Our target was a DUF4399 domain-containing protein from the Terrabacteria group.

Here is its sequence: MVTIVEPTPNEVVTGSSVHVVLTLQNAKIVAQTTTNIRPDEGHIHLYVDNVLYSMNYQLEQDLPVHPGTYVLKAEFVAADHAPFSPRVLSPEVVFVVH

We started from this nanobody: QVQLQESGGGLVQAGSSLRLACAATGSTDSIVLMGWYRQAPGKQRGMVAIITKLGQIVYADSVKGRFTISRDNAKNTVYLQMNSLKPEDTATYYCHAEAFYDVGGRPEISDYWGQGTQVTVSS

The predicted pose of the binder on its target:
């Protein structure tokens, strides 16, 4: 299970960057692209406003932002970048930048 | 819904080049990434190359420097230029796409696969 813990839902942030923090349960990040697929090994795809923003091998990243409203989703994907079946998606998080 | 159609496969000699194409039709504006996977008989399917809507690209180590993925957004088509082909590149090549679609006012993401195109590289 993957969850976005920062920013919190409907949080108002200021500045030009937001720190995104995820939690991952019953799985771990592996940085190597491999065909040896294990159901508990993979990495993160971060979606910003339904656009794939990053393919990340960490549970934290800084997202550059401008004033406006943002919608985040995270996905835990297999080590070959393919989605699991069923897909492992976080709840959606909306936040606002002033 | 998204439909994917691969083309450009064939039988070639080692050292040759091929260009695969994957045309996407349907709800193509919602596509967030496209890519190529391959599967040889008796082997697991493996990623070859992925390109995102923002232009981020990932290659499998075995094809870096030989294969190039590109996208023509006007045609909703992704290409795989395969240079310096080796017998170990022999496989069925599958196009893959991920796209968002709306379900009752909530966007959901699905993946789509083509039927595959055969690439055979002889010594």
């Amino acid at each position: 299970m993957v969850t976005i813990v920062e920013p919190t839902p409907n949080e108002v942030v200021t500045g030009s960057s937001v720190h995104v923090v995820l939690t991952l349960q019953n799985a771990k990040i592996v940085a190597q692209t491999t065909t040896n697929i294990r159901p508990d090994e993979g990495h993160i795809h971060l979606y910003v406003d339904n656009v794939l923003y990053s393919m990340n091998y960490q549970l934290e990243q800084d997202l550059p932002v401008h004033p406006g409203t943002y919608v985040l989703k995270a996905e835990f994907v297999a080590a070959d970048h393919a989605p699991f079946s069923p897909r492992v998606l976080s709840p959606e998080v909306v936040f606002v930048v002033h | 819904q998204v439909q994917l159609q691969e083309s450009g496969g064939g039988l070639v000699q080692a050292g040759s080049s091929l260009r695969l194409a994957c045309a996407a039709t349907g709800s193509t504006d919602s596509i967030v990434l496209m890519g190529w996977y391959r599967q040889a008989p008796g082997k697991q399917r493996g990623m070859v190359a992925i390109i995102t809507k923002l232009g981020q690209i990932v290659y499998a180590d075995s094809v870096k420097g030989r294969f190039t993925i590109s996208r023509d957004n006007a045609k909703n088509t992704v290409y795989l230029q395969m240079n310096s082909l080796k017998p170990e590149d022999t496989a069925t090549y599958y196009c893959h796409a991920e796209a968002f679609y709306d379900v009752g006012g909530r966007p959901e993401i699905s993946d789509y696969w083509g039927q595959g195109t055969q690439v055979t590289v002889s010594s």

The target site combined strands, bearing Y47, V51 to M55, K73 and E75, with loops bearing N50, D80 to P83, R87 and L89. Numbering is sequential along each chain, with no antibody scheme. Every structure and binding effect was computed rather than measured.

## Variant 1

We began in the nanobody's CDR3, with E to I at position 98. The starting design had no reliable pose, so its contacts were unknown. With this mutation installed, the nanobody was predicted to be an inferior binder. It still lacked a pose that could tell us why.

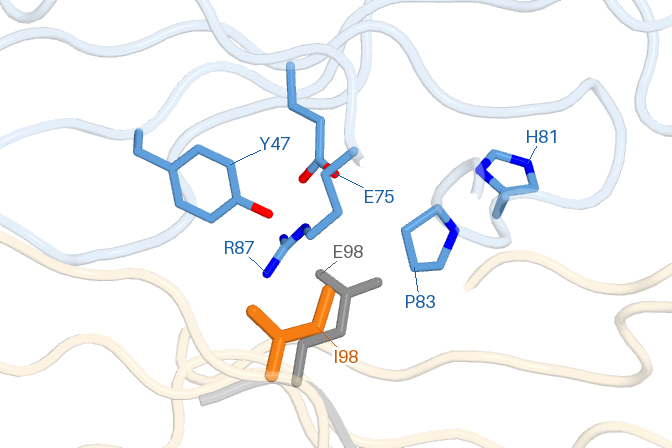
E to I at 98 near target E75 and R87, with old side chains gray, new ones orange and target residues blue throughout. Here and below, any dashes link polar atoms that lie close in one sampled model; the description keeps to bonds found in a majority of the models.

## Variant 2

Next came T to A at position 52 and V to W at 58, in CDR2, with F to H at 100, in CDR3. The result was a looser predicted binder than the parent sequence, our best design so far. Neither offered trustworthy contacts.

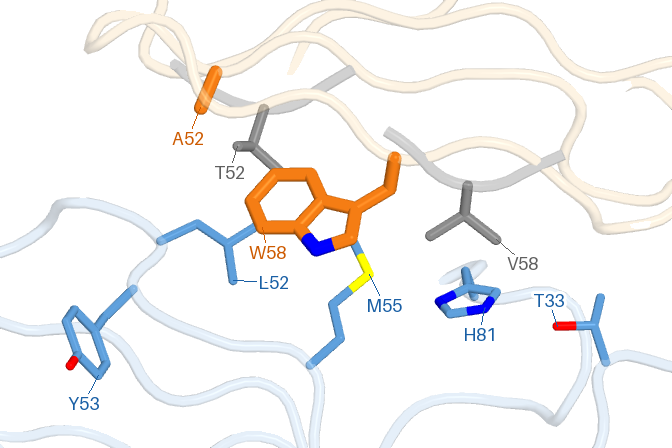
V to W at 58 and T to A at 52, near target M55 and H81.

## Variant 3

Then came Y to L at position 101, in CDR3, its contacts also unknown. Basically, this pushed predicted binding sharply upward, and the variant became the parent sequence. A credible pose emerged, yet L101 made no consistent target contact, so its effect may have been indirect, perhaps through loop shape.

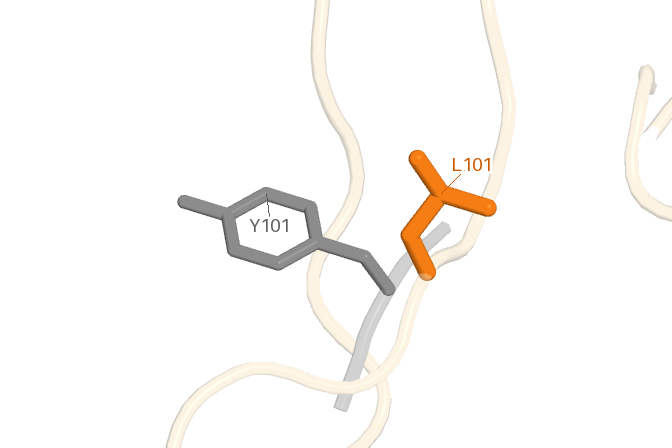
Y to L at 101, with no target residue close enough to draw.

## Variant 4

This variant combined T to S at position 52, Q to E at 56 and V to R at 103. The threonine had touched target L52 and M55, the glutamine had touched M55 and hydrogen-bonded to the Y53 backbone, and the valine had no regular partner. The verdict: probable severe impairment. The pose became uncertain, obscuring the cause.

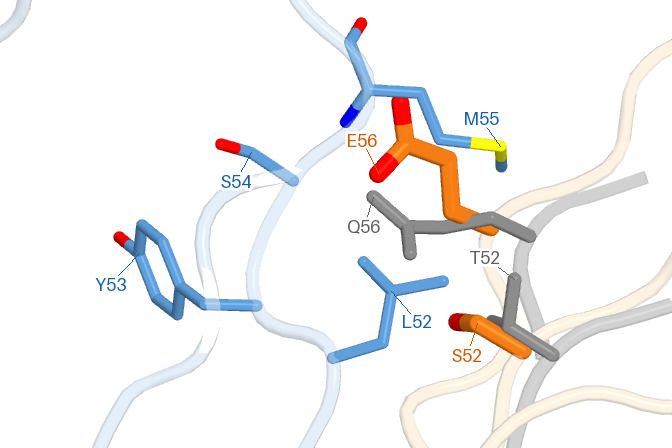
Q to E at 56 and T to S at 52, beside target L52 to M55.

## Variant 5

Consider V to I at position 58, where valine lay against target M55 and H81. The mutation compromised predicted affinity. Isoleucine kept both neighbours, so the contacts did not explain the loss.

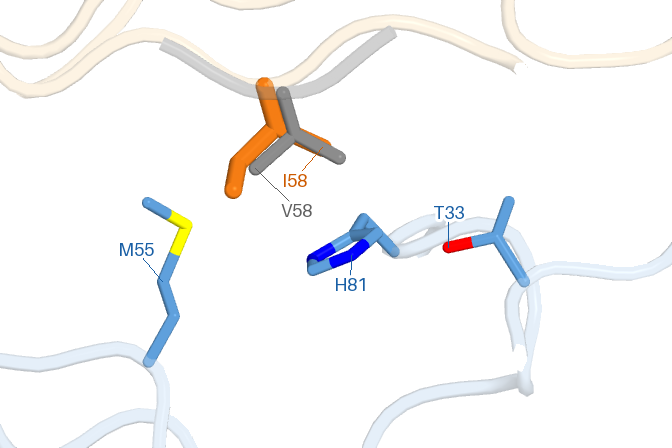
V to I at 58, near target M55 and H81.

## Variant 6

Q to E at position 56 returned alone, replacing the glutamine that met target Y53 and M55. With glutamate installed, the modelled binder proved inferior. It still touched M55 but lost the hydrogen bond to the Y53 backbone, plausibly because a carboxylate cannot donate one as an amide can.

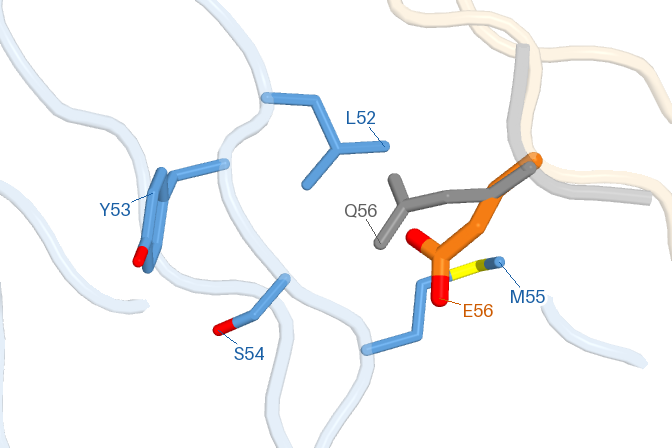
Q to E at 56, near target Y53 and M55.

## Variant 7

Here we had T to P at position 52, L to I at 54 and R to T at 106. The threonine had met target L52 and M55, the leucine V51 and Y53, while the arginine grazed E92. The result was a far looser predicted binder, with no dependable pose. Proline may have distorted CDR2, but it was never tested alone.

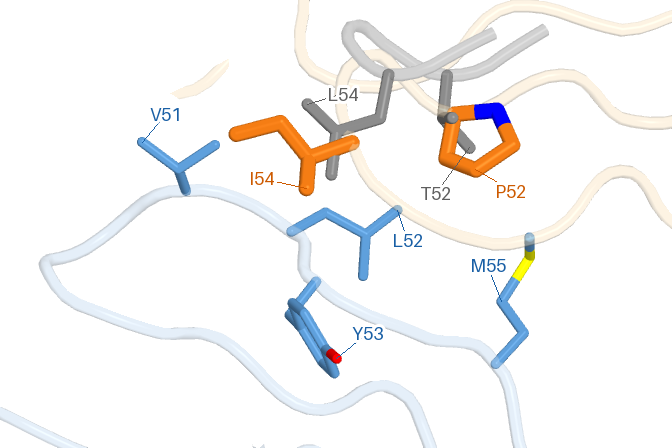
L to I at 54 and T to P at 52, near target V51, Y53 and M55.

## Variant 8

F to Y at position 100 added a hydroxyl to a ring nestled against target Y47, N50 and K73. Basically, this pushed predicted binding steeply downward. No convincing pose remained; perhaps the ring's tip had no room for a polar group.

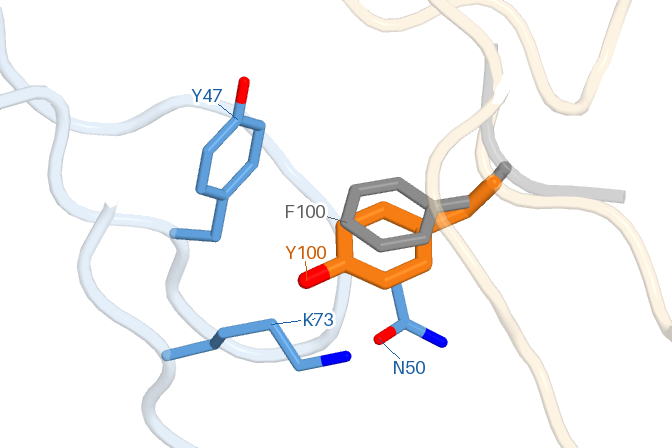
F to Y at 100, near target Y47, N50 and K73.

## Variant 9

Within CDR3 came E to D at position 98, P to K at 107 and I to L at 109. The glutamate had formed a salt bridge with target R87 but sat near the like-charged E75. The proline had touched target N50, and the isoleucine Y47, R87 and L89. The verdict: probable large improvement, and all three were carried forward.

D98 kept the bridge without crowding E75, so the shorter acid may have eased repulsion. L109 kept its position's partners, while K107 only brushed target N50 and K73. Elsewhere, nanobody Y37 gained contact with target D80, nanobody R45 formed a salt bridge to it, and nanobody D111 reached target P83. No single mutation could claim the credit.

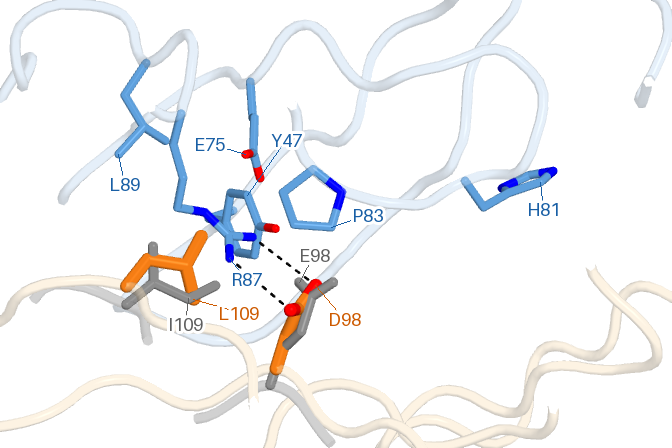
I to L at 109 and E to D at 98, near target E75, R87 and L89.

## Variant 10

Next were T to R at position 52, D to Y at 98 and S to G at 110. The threonine had contacted target L52 and M55, the aspartate had paired with R87, and the serine had grazed it. These mutations badly compromised predicted affinity. The pose was unresolved, though tyrosine could not have preserved the salt bridge.

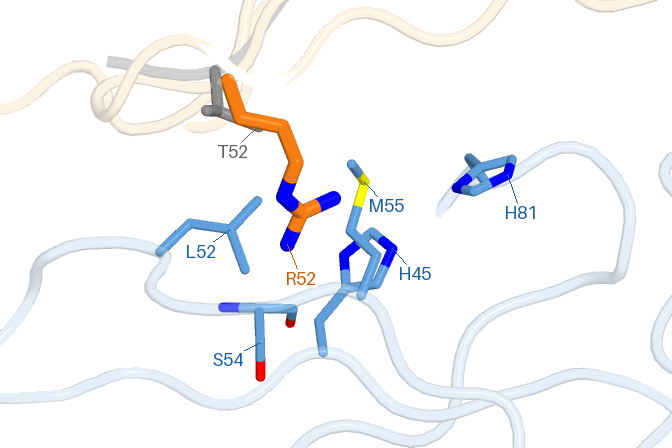
T to R at 52, overlaid on the parent's pose near target L52 and M55.

## Variant 11

We then had I to L at position 50, F to W at 100 and S to F at 110. The isoleucine had touched target H81, the phenylalanine Y47, N50 and K73, and the serine, faintly, R87. With these installed, the modelled binder proved superior and became the parent sequence.

Those contacts persisted, and W100 added a hydrogen bond to the target's N50 backbone. Tryptophan offers a ring NH that phenylalanine lacks, a plausible reason, although the mutations were not separated.

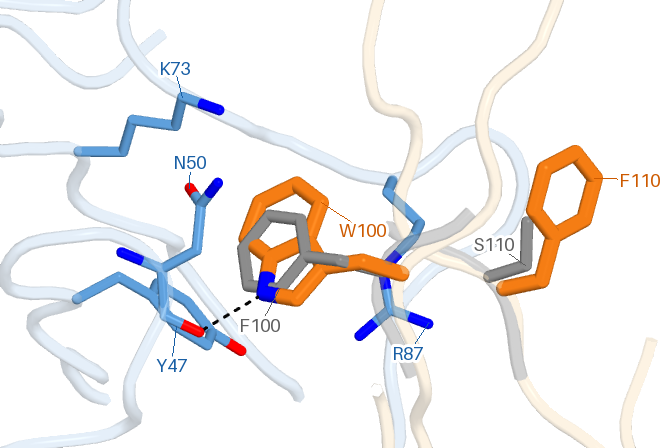
F to W at 100 and S to F at 110, near target Y47, N50, K73 and R87.

## Variant 12

Take L to E at position 33, in CDR1, with Q to R at 56 and V to P at 58. The original residues had met target L52, the Y53 backbone, and M55 with H81, respectively. The result was a much looser predicted binder that could not be placed reliably. A charge beside the target's hydrophobic L52 was one possible cause.

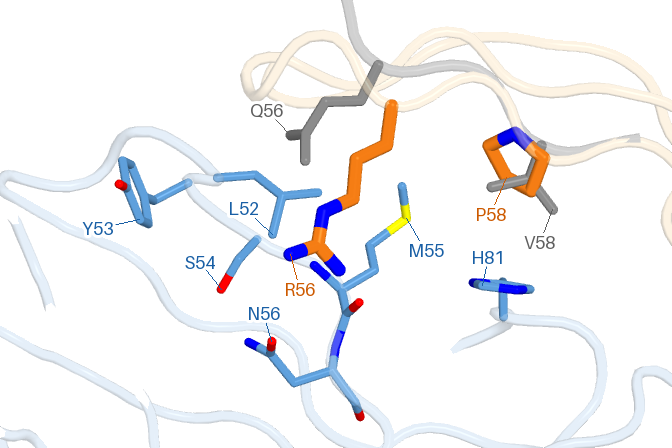
Q to R at 56 and V to P at 58, overlaid on the parent's pose near target Y53 and M55.

## Variant 13

Three leucines changed: L to I at position 33, L to R at 50 and L to F at 109. They had rested on target L52, H81, and the Y47, R87 and L89 patch, respectively. Basically, this pushed predicted binding far downward. No clear pose survived, perhaps because the larger side chains crowded the interface.

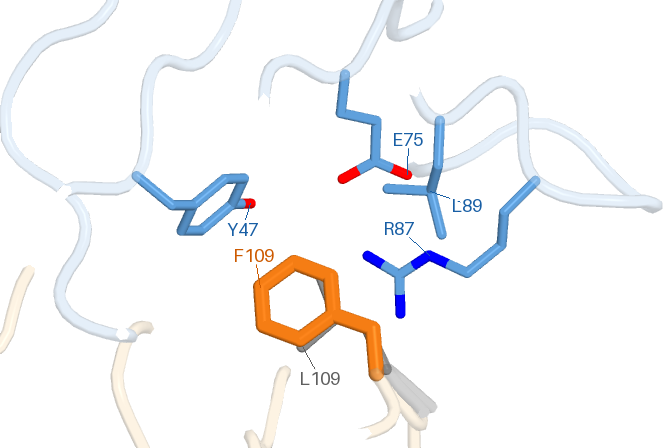
L to F at 109, near target Y47, R87 and L89.

## Variant 14

L to I at position 33 recurred, with L to P at 54 and L to V at 109. These leucines had covered target L52, V51 with Y53, and the Y47 patch, respectively. The verdict: probable heavy impairment. Without a settled pose, lost hydrophobic packing was only a guess.

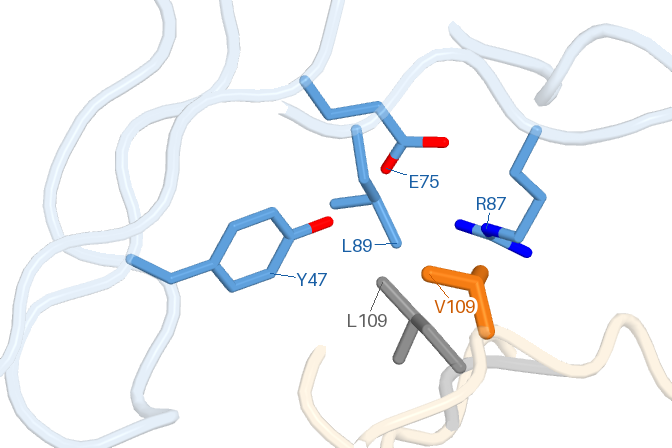
L to V at 109, overlaid on the parent's pose near target Y47 and L89.

## Variant 15

Then came L to F at position 50, L to A at 54 and L to I at 109, where the leucines had met target H81, V51 with Y53, and the Y47 patch. The mutations greatly compromised predicted affinity.

F50 touched target M55 as well as H81, and I109 kept the patch, but A54 made no lasting contact. Nanobody L33, Q56 and V58 also lost target L52, Y53 and H81, respectively. Alanine was probably too short, and phenylalanine may have displaced its neighbours.

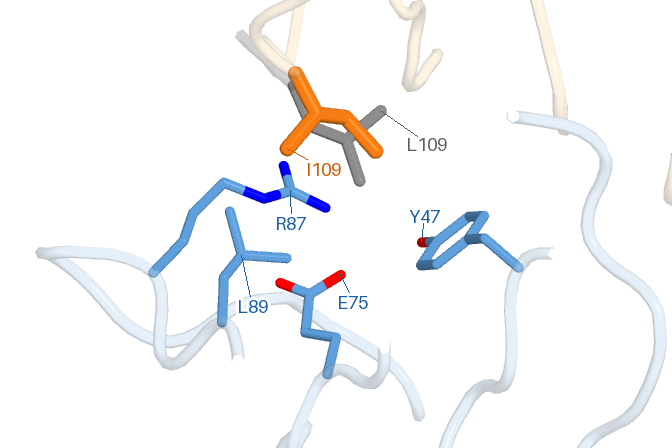
L to I at 109, near target Y47, R87 and L89.

## Variant 16

This variant carried T to F at position 52, W to S at 100 and L to D at 109. The threonine had adjoined target L52 and M55, while the other two shared Y47. With these installed, the modelled binder proved far inferior, and its placement doubtful. Small polar residues likely made poor substitutes against that aromatic ring.

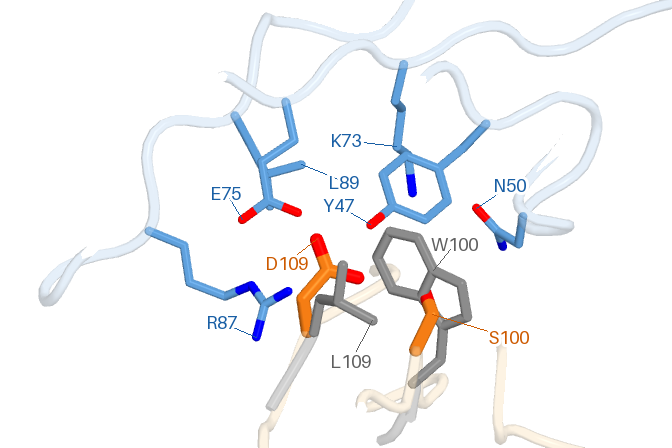
L to D at 109 and W to S at 100, overlaid on the parent's pose near target Y47.

## Variant 17

W to F at position 100 accompanied L to D at 109 and F to E at 110. The tryptophan had hydrogen-bonded to target N50, the leucine had covered the Y47 patch, and the phenylalanine had skimmed R87. The result was a far looser predicted binder, without a credible pose. Phenylalanine had served at 100 before, so suspicion fell more on the new acids, possibly repelled by target E75.

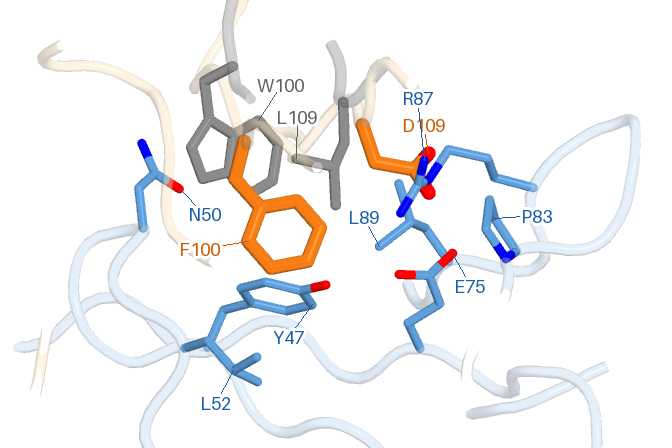
W to F at 100 and L to D at 109, near target Y47, E75 and R87.

## What the predictions favored

The best design was variant 11, which retained the mutations of variants 3 and 9 and was predicted to bind far better than the start.

Here is its sequence: QVQLQESGGGLVQAGSSLRLACAATGSTDSIVLMGWYRQAPGKQRGMVALITKLGQIVYADSVKGRFTISRDNAKNTVYLQMNSLKPEDTATYYCHADAWLDVGGRKELFDYWGQGTQVTVSS

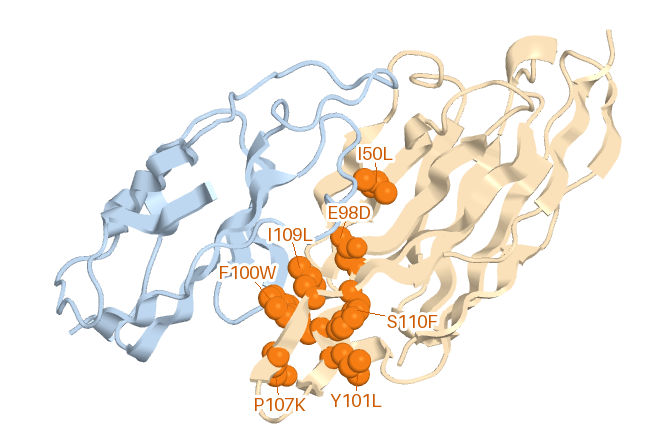
The final complex, with the target pale blue, the nanobody pale orange and mutated side chains as orange spheres.

So what did this target want? In CDR3, the predictions favored tryptophan at 100 and leucine at 109 around target Y47, a short acid at 98 facing R87, and leucine at 101 despite its lack of a steady partner. They favored compact or aliphatic side chains at 33, 50, 52, 54 and 58 against target V51 to M55 and H81, with glutamine at 56 bonding to the target backbone. Framework Y37, R45 and M47 engaged the target's D80 loop.

The predictions argued against isoleucine at 58, glutamate at 56, tyrosine at 100 and, in the starting design, isoleucine at 98. Less certainly, because these came in combinations, they disfavored prolines in CDR2 and charges in place of the interface leucines.